Editing an antibody Fv against a DUF3253 protein

The starting design is an antibody Fv that sits across two neighboring patches of a DUF3253 domain-containing protein from Methylovirgula sp. 4M-Z18. VL rests mainly on the target's first helix, while VH covers the end of a later helix and reaches toward the C-terminal tail. All structures and effects described here come from computational prediction, and none has been measured.

Target sequence: MDDILIAMCADVGAEKTIDPIAAAKAAGEARGGDELAWRSLLTEVRQTAVGLARQGKLVIYRKGKPADPDDFRGVYRIGLPRSE

Starting design: VH: QVQLTESGPGLVAPSQSLSITCTVSGFSLTSSMFHWVRQPPGKGLEWLVVIYMDGEKSYNSALKSRLSISKDNSKSQVFLKMNSLQTDDTAMYYCARQWPGSYWGQGTTLTVSS VL: DIELTQSPATLSVTPGDSVSLSCRASQSVYKVLHWYQQKSHESPRLLIKYATTLVSGIPSRFSGSGSGTDFTLSINSVETEDFGMYFCQQSLSSTTTFGGGTKLEIK

A model of the two together, with the target as the first chain:
């Protein structure tokens, strides 16, 4: 899961973010699941994104701004750390 | 202004241990991950270890048994230890911050010689 | 570990030439590959992040391309301050690695 999230974020570039649903769909396809397999992966995507954000490898974004990986709710996106 | 400054012993005898400090200014250690990288004279860069924002670590697999890394967030310091030094551990040792931005210290030279 | 092989080891050019430096990974690193410059007696400087993104403050004559296993750093019209060492780095895996470097020297 880690590699998939990092790779997808790198592919869209630092100025863009990915949707957790798109990440779950990509992971479901990579694991040979059917087109509905992604539904069971959403919790794993969130947990993986939180872990990578705690490490500083990725950033959780809410409303276009970085969010605290330990204290966020609702709709979120995932992206690369942006430049200073 | 972000700055990283390495300080170390300079000259160490074989079989002894290395202890190097990276002192960081201009930001909090909790906002970045930190690397140690070395460069033998006239050679390329060799990554040694990273300490992540949450304190988790990853090591160069060939050197893992001899390396340790730690940080003190209140002192803005990152520490590298390396045991059982040999002459081929002679190198420039850098600390580096990957994100946000890329910052490297000026490096500190370690010479391992009897 | 993911090995990075840089070629050529040395590239001798005249100022004004355009050049390309190669980095090949032993397995796919997607776009999670970065390029550094190191001039004599200096610390490395990040030029390109994530294969293609030019770092702020780096001259536009530098560009990066590639994904997967094959990557290229291009310098359009080399200037005298560009001579030095160039390294690629992958940070996809938890054990990040550097390539062996390419020396860019004056002919």
């Amino acid at each position: 899961m880690d590699d998939i999230l990092i790779a997808m974020c790198a592919d869209v570039g630092a100025e863009k973010t990915i949707d957790p649903i798109a990440a779950a769909k990509a992971a479901g396809e990579a694991r040979g699941g059917d087109e509905l397999a992604w539904r069971s992966l959403l919790t794993e995507v969130r947990q993986t994104a939180v872990g990578l954000a705690r490490q500083g490898k990725l950033v959780i974004y809410r409303k276009g701004k970085p969010a605290d990986p330990d204290d966020f709710r609702g709709v979120y996106r995932i992206g690369l750390p942006r430049s200073e | 202004q972000v700055q990283l400054t390495e300080s170390g012993p300079g000259l160490v005898a074989p079989s002894q241990s290395l202890s190097i400090t990276c002192t960081v200014s201009g930001f909090s250690l909790t906002s970045s991950m930190f690397h140690w990288v070395r460069q033998p004279p006239g050679k390329g860069l060799e990554w040694l270890v990273v300490i992540y924002m949450d304190g988790e670590k990853s090591y160069n697999s060939a050197l893992k048994s001899r390396l340790s890394i730690s940080k003190d967030n209140s002192k803005s310091q990152v520490f590298l230890k390396m045991n059982s030094l040999q002459t081929d551990d002679t190198a420039m040792y850098y600390c580096a911050r990957q994100w946000p931005g890329s910052y490297w210290g000026q490096g500190t030279t370690l010479t391992v010689s009897s | 570990d993911i090995e990075l092989t840089q070629s050529p080891a040395t590239l001798s050019v005249t100022p004004g030439d355009s050049v390309s430096l190669s980095c090949r990974a032993s397995q796919s690193v997607y776009k999670v590959l970065h390029w550094y410059q190191q001039k004599s007696h200096e610390s490395p400087r990040l030029l390109i992040k994530y294969a293609t993104t030019l770092v702020s403050g780096i001259p536009s004559r530098f560009s990066g391309s590639g994904s997967g296993t094959d990557f290229t750093l291009s310098i359009n019209s080399v200037e005298t301050e560009d001579f030095g060492m160039y390294f690629c780095q992958q940070s996809l895996s938890s054990t990040t690695t550097f390539g062996g470097g390419t020396k860019l020297e004056i002919k």

Numbering runs sequentially along each chain, without an antibody numbering scheme. VL Y30, K31, V32, Y50 and L92 together cover target D3, I6, A7, A10 and L80. VH M33, Y52, M53 and D54 meet target R54 through K57, where helix turns into loop. In CDR-H3, VH R97, W99 and P100 contact target P81 and E84.

Q: What does VL K31M do to the starting design?

A: It brings a large predicted loss. The CDR-L1 lysine lies against target A10, next to the acidic D11, and with methionine the complex cannot be modelled reliably. Methionine has similar length but no charge, so the positive tip may matter here.

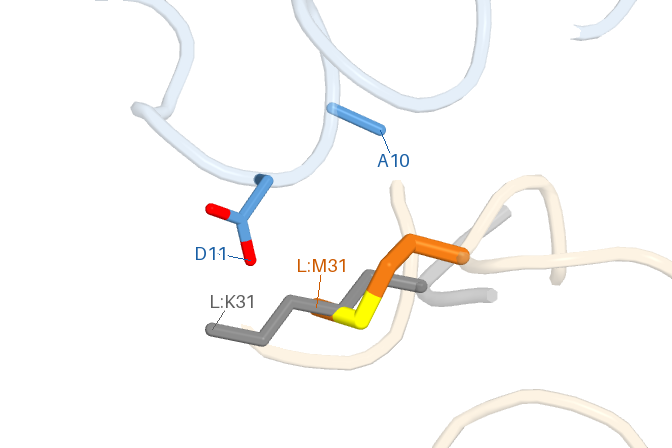
VL K31M near target A10 and D11, with the old side chain gray, the new one orange and target residues blue. The close-ups each come from a single predicted structure, whose polar contacts are dashed; the text counts only contacts that most of the models share.

Q: How does VH W99V in CDR-H3 fare?

A: This edit is expected to enhance affinity, and the mutant becomes the current lead. Tryptophan rests on target P81, whereas valine makes no lasting target contact. The contacts do not explain the gain, though a smaller residue may let the loop settle more easily.

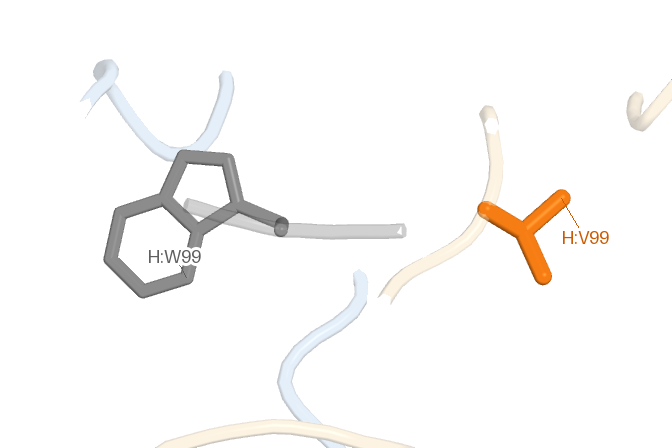
VH W99V, with the old binder laid onto the new pose and no target residue close enough to draw.

Q: What happens with VL L92H?

A: The calculation strongly disfavors it. The CDR-L3 leucine nestles against target D3 and I6, while the histidine mutant finds no convincing placement. A polar ring is probably a poor partner for the hydrocarbon side chain of target I6.

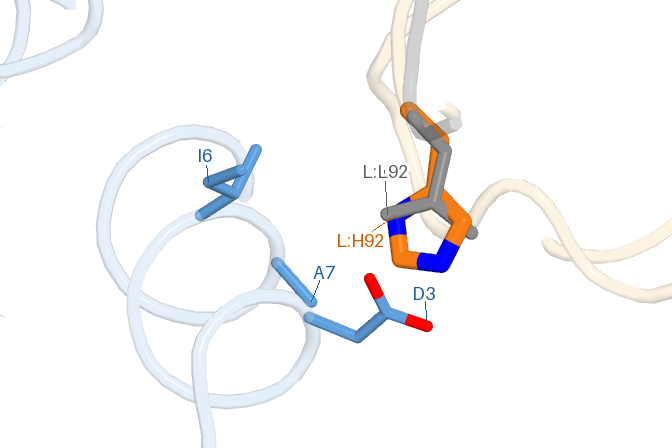
VL L92H near target D3, I6 and A7, with the mutant laid onto the earlier design's pose.

Q: And VL L92W, at the same position?

A: It is expected to be a much weaker binder. Leucine's fit against target D3 and I6 gives way to an uncertain complex. Tryptophan is hydrophobic too, so the two ring substitutions together suggest that leucine's compact, branched shape matters.

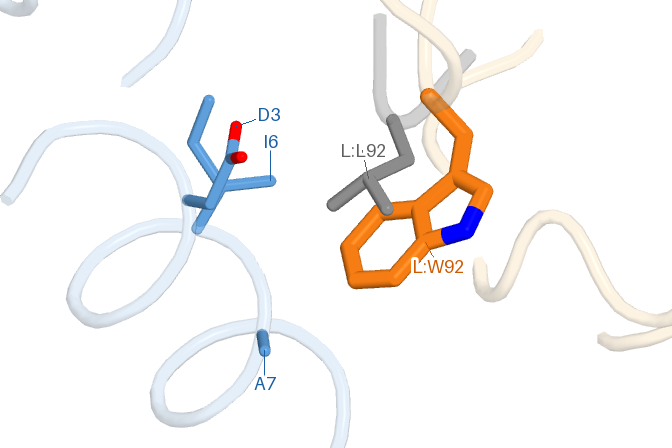
VL L92W beside target D3, I6 and A7.

Q: What comes of VL Y50V in CDR-L2?

A: A large loss is predicted. Tyrosine spans target A10 in the first helix and L80 near the C-terminus, and the valine mutant has no dependable docking. Valine is likely too short to cover both nonpolar side chains.

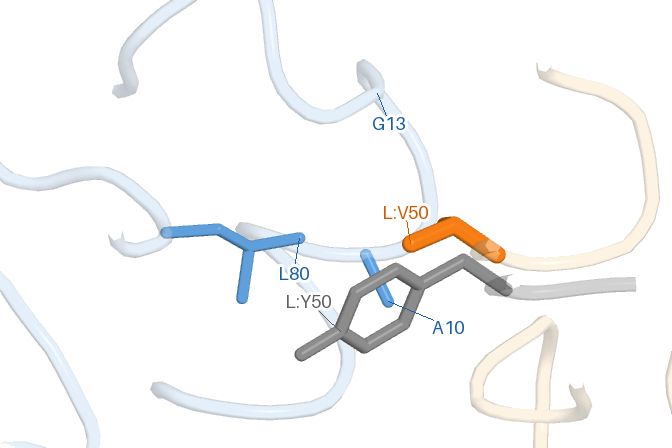
VL Y50V with target A10, G13 and L80.

Q: How do VH F27Y and VL K31F behave together?

A: The pair is expected to reduce affinity sharply. In the current lead, VH F27 only grazes target E84, while VL K31 forms a salt bridge with target D11. The mutant's placement is unresolved. Phenylalanine cannot make that salt bridge, a plausible cause, though this pair alone cannot separate the edits.

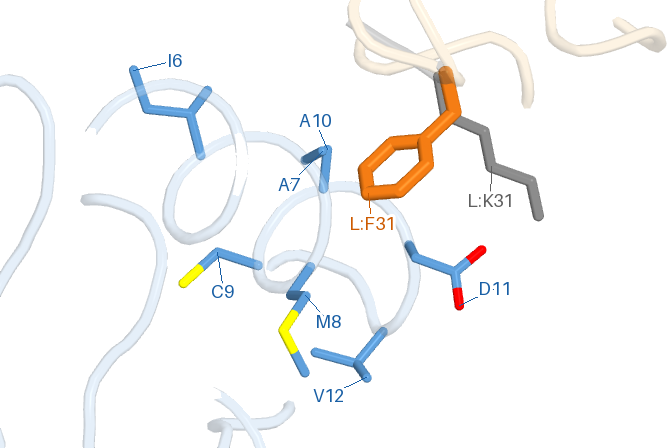
VL K31F near target I6 through V12, with the mutant laid onto the earlier design's pose.

Q: What about VH D54L with VL L92W?

A: This mutant is heavily disfavored by the calculation. VH D54 in CDR-H2 makes a backbone hydrogen bond with target R54 and lies against R54 and Q55, while VL L92 covers target D3 and I6. No trustworthy complex emerges after the edits. VL L92W already causes a large predicted loss alone, so the effect of VH D54L stays unknown.

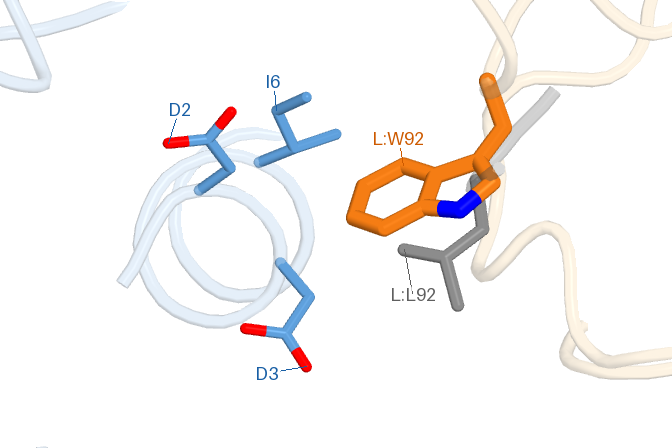
VL L92W beside target D2, D3 and I6.

Q: What does VH F27Y do by itself?

A: Predicted affinity is about unchanged, and the current lead stays. The CDR-H1 phenylalanine brushes target E84, and tyrosine keeps no regular contact. An added hydroxyl seems to matter little here, which points to VL K31F as the likely source of the earlier pair's loss.

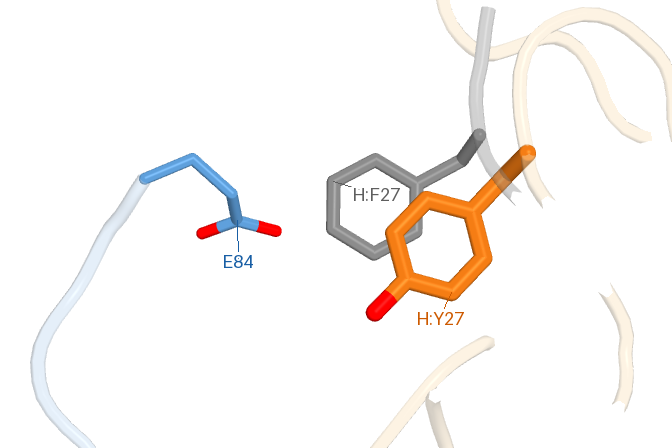
VH F27Y and target E84.

Q: Where does VH D54N leave the design?

A: It gives a predicted gain and joins VH W99V in the current lead. Asparagine keeps aspartate's backbone hydrogen bond to target R54 and its packing on R54 and Q55, so the contacts do not account for the difference. One possibility is that a neutral amide is easier to shield from water than a carboxylate, which forms no salt bridge here despite the nearby arginine.

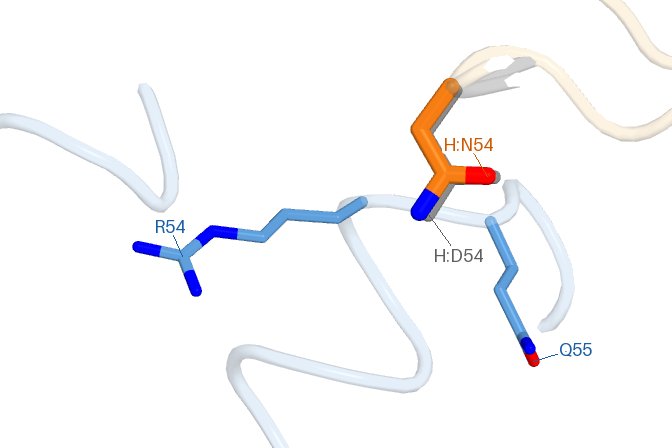
VH D54N beside target R54 and Q55.

Q: What is the effect of VH N54Y plus VL K31W?

A: The mutant is expected to bind far more weakly. VH N54 holds target R54 and Q55, while VL K31 now only skims target A10 and D11. With two bulky aromatics in their places, the docking becomes doubtful. Crowding or the lost charge could be responsible, and neither edit is tested alone.

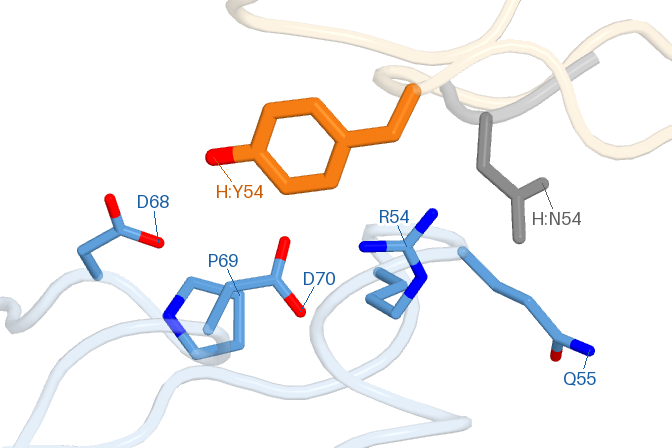
VH N54Y with target R54, Q55, D68, P69 and D70.

Q: How does VL V32N in CDR-L1 compare with the current lead?

A: It shows a steep predicted loss. Valine packs against target I6, whereas asparagine makes only glancing contact with target I6, A7 and A10. All three are nonpolar, so the amide probably gives up water without finding a side chain to hydrogen bond with.

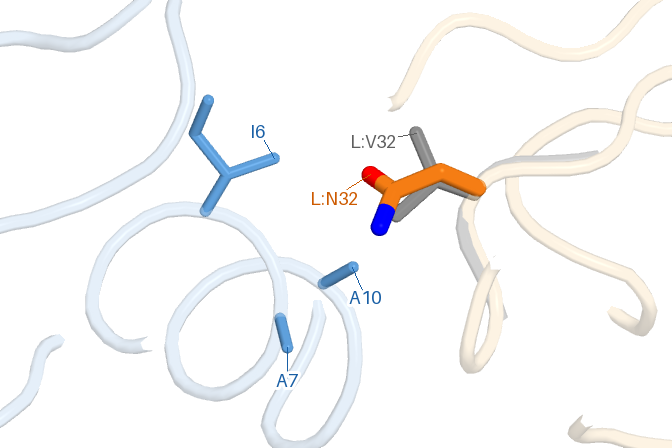
VL V32N facing target I6, A7 and A10.

Q: What follows from VH S102A together with VL T96Y?

A: The calculation favors the pair, and both edits enter the current lead. VH position 102 in CDR-H3 has no persistent target contact as serine or alanine. VL position 96 in CDR-L3 goes from none to a light touch on target K57. Elsewhere, VH Q98 gains a hydrogen bond to the backbone of target G56. The benefit may come from a shift in the loops, but neither edit can be credited separately.

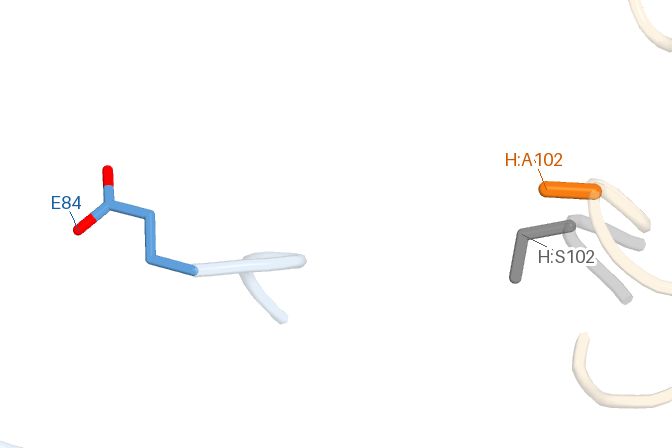
VH S102A with target E84.

Q: What do VH M33L and VL Y30Q do in combination?

A: They are expected to reduce affinity greatly. VH M33 lies on target G56 and K57, and VL Y30 on target A7, but the mutant cannot be positioned with confidence. Leucine is shorter and more branched than methionine, and glutamine lacks tyrosine's flat face, so either patch could suffer.

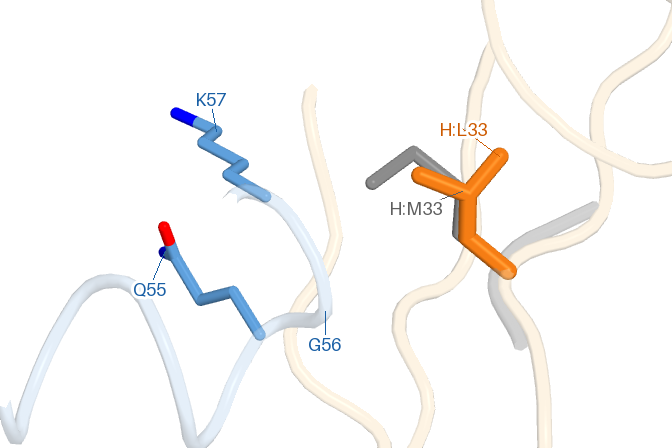
VH M33L near target Q55, G56 and K57, with the mutant laid onto the earlier design's pose.

Q: How does VH Y52K turn out?

A: The predicted loss is large. This CDR-H2 tyrosine leans on target Q55 and K57, and lysine leaves the binding geometry uncertain. The edit removes a broad packing surface and brings a positive charge near target K57, and both probably hurt.

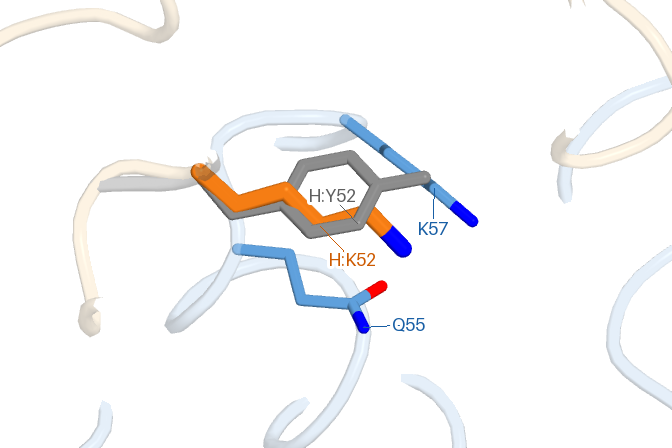
VH Y52K near target Q55 and K57, with the mutant laid onto the earlier design's pose.

Q: What happens when VL K31Q accompanies VL L92P?

A: The calculation disfavors this mutant by a wide margin. VL K31 has a faint contact with target D11, and VL L92 sits on target D3 and I6. The edited Fv has no reliable pose. Glutamine drops the charge, while proline shortens the side chain and constrains the loop, so either could contribute.

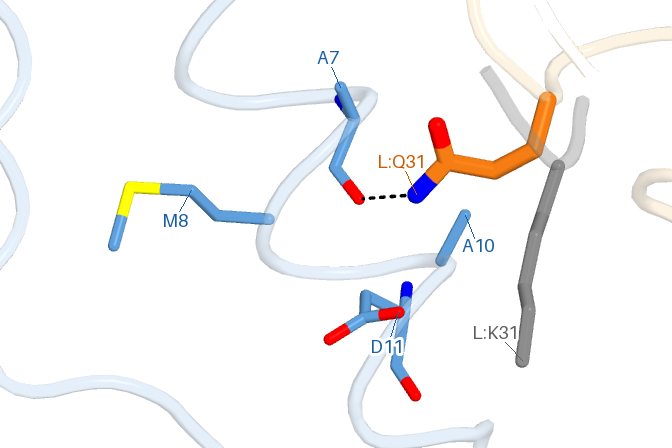
VL K31Q with target A7, M8, A10 and D11.

Q: What is the result of VH E56N with VL V32L?

A: A much weaker binder is expected. VH E56 in CDR-H2 hydrogen bonds to target Q55, and VL V32 packs on target I6, but the mutant yields no credible complex. Asparagine may be too short for the bond, or leucine too large for the space, and the two effects cannot be separated.

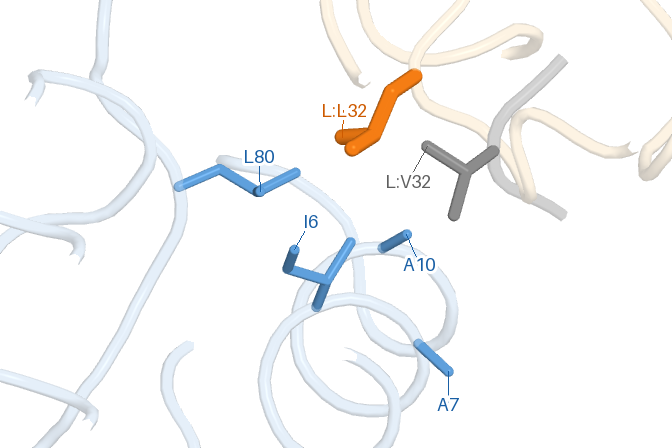
VL V32L with target I6, A7, A10 and L80.

The best design overall carries VH W99V, D54N and S102A with VL T96Y. Its interface is modelled with confidence, and it is expected to be a much stronger binder than the starting design.

Final design: VH: QVQLTESGPGLVAPSQSLSITCTVSGFSLTSSMFHWVRQPPGKGLEWLVVIYMNGEKSYNSALKSRLSISKDNSKSQVFLKMNSLQTDDTAMYYCARQVPGAYWGQGTTLTVSS VL: DIELTQSPATLSVTPGDSVSLSCRASQSVYKVLHWYQQKSHESPRLLIKYATTLVSGIPSRFSGSGSGTDFTLSINSVETEDFGMYFCQQSLSSTYTFGGGTKLEIK

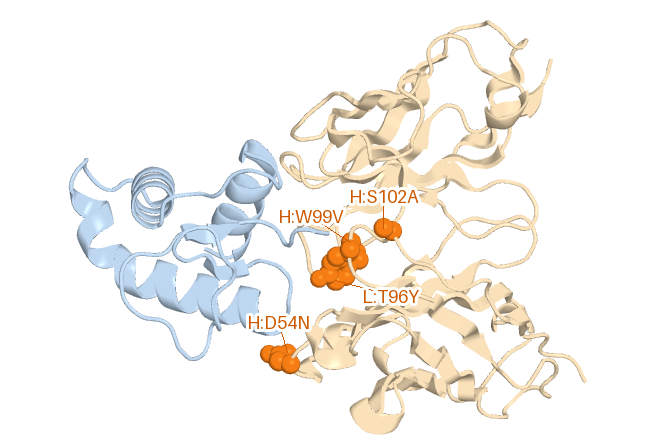
The whole final complex, with the target pale blue, the binder pale orange and side chains that differ from the start as orange spheres.

On the target's first helix, the predictions favor closely fitted nonpolar side chains: VL V32 on target I6, VL L92 on target D3 and I6, and the ring of VL Y50 across target A10 and L80. VL Y30 covers target A7, though it is never edited alone. Lysine appears preferred at VL 31, near target D11, even though its contact varies between models.

Around target R54 through K57, the favored design packs with VH M33, Y52 and M53. It hydrogen bonds to the target backbone through VH M53, N54 and Q98, and to target Q55 through VH E56. Neutral asparagine is preferred to aspartate at VH 54, and valine to tryptophan at VH 99, so that contact with target P81 looks dispensable. The predictions argue against histidine or tryptophan at VL 92, a polar amide at VL 32, a short side chain at VL 50, an uncharged residue at VL 31 and lysine at VH 52.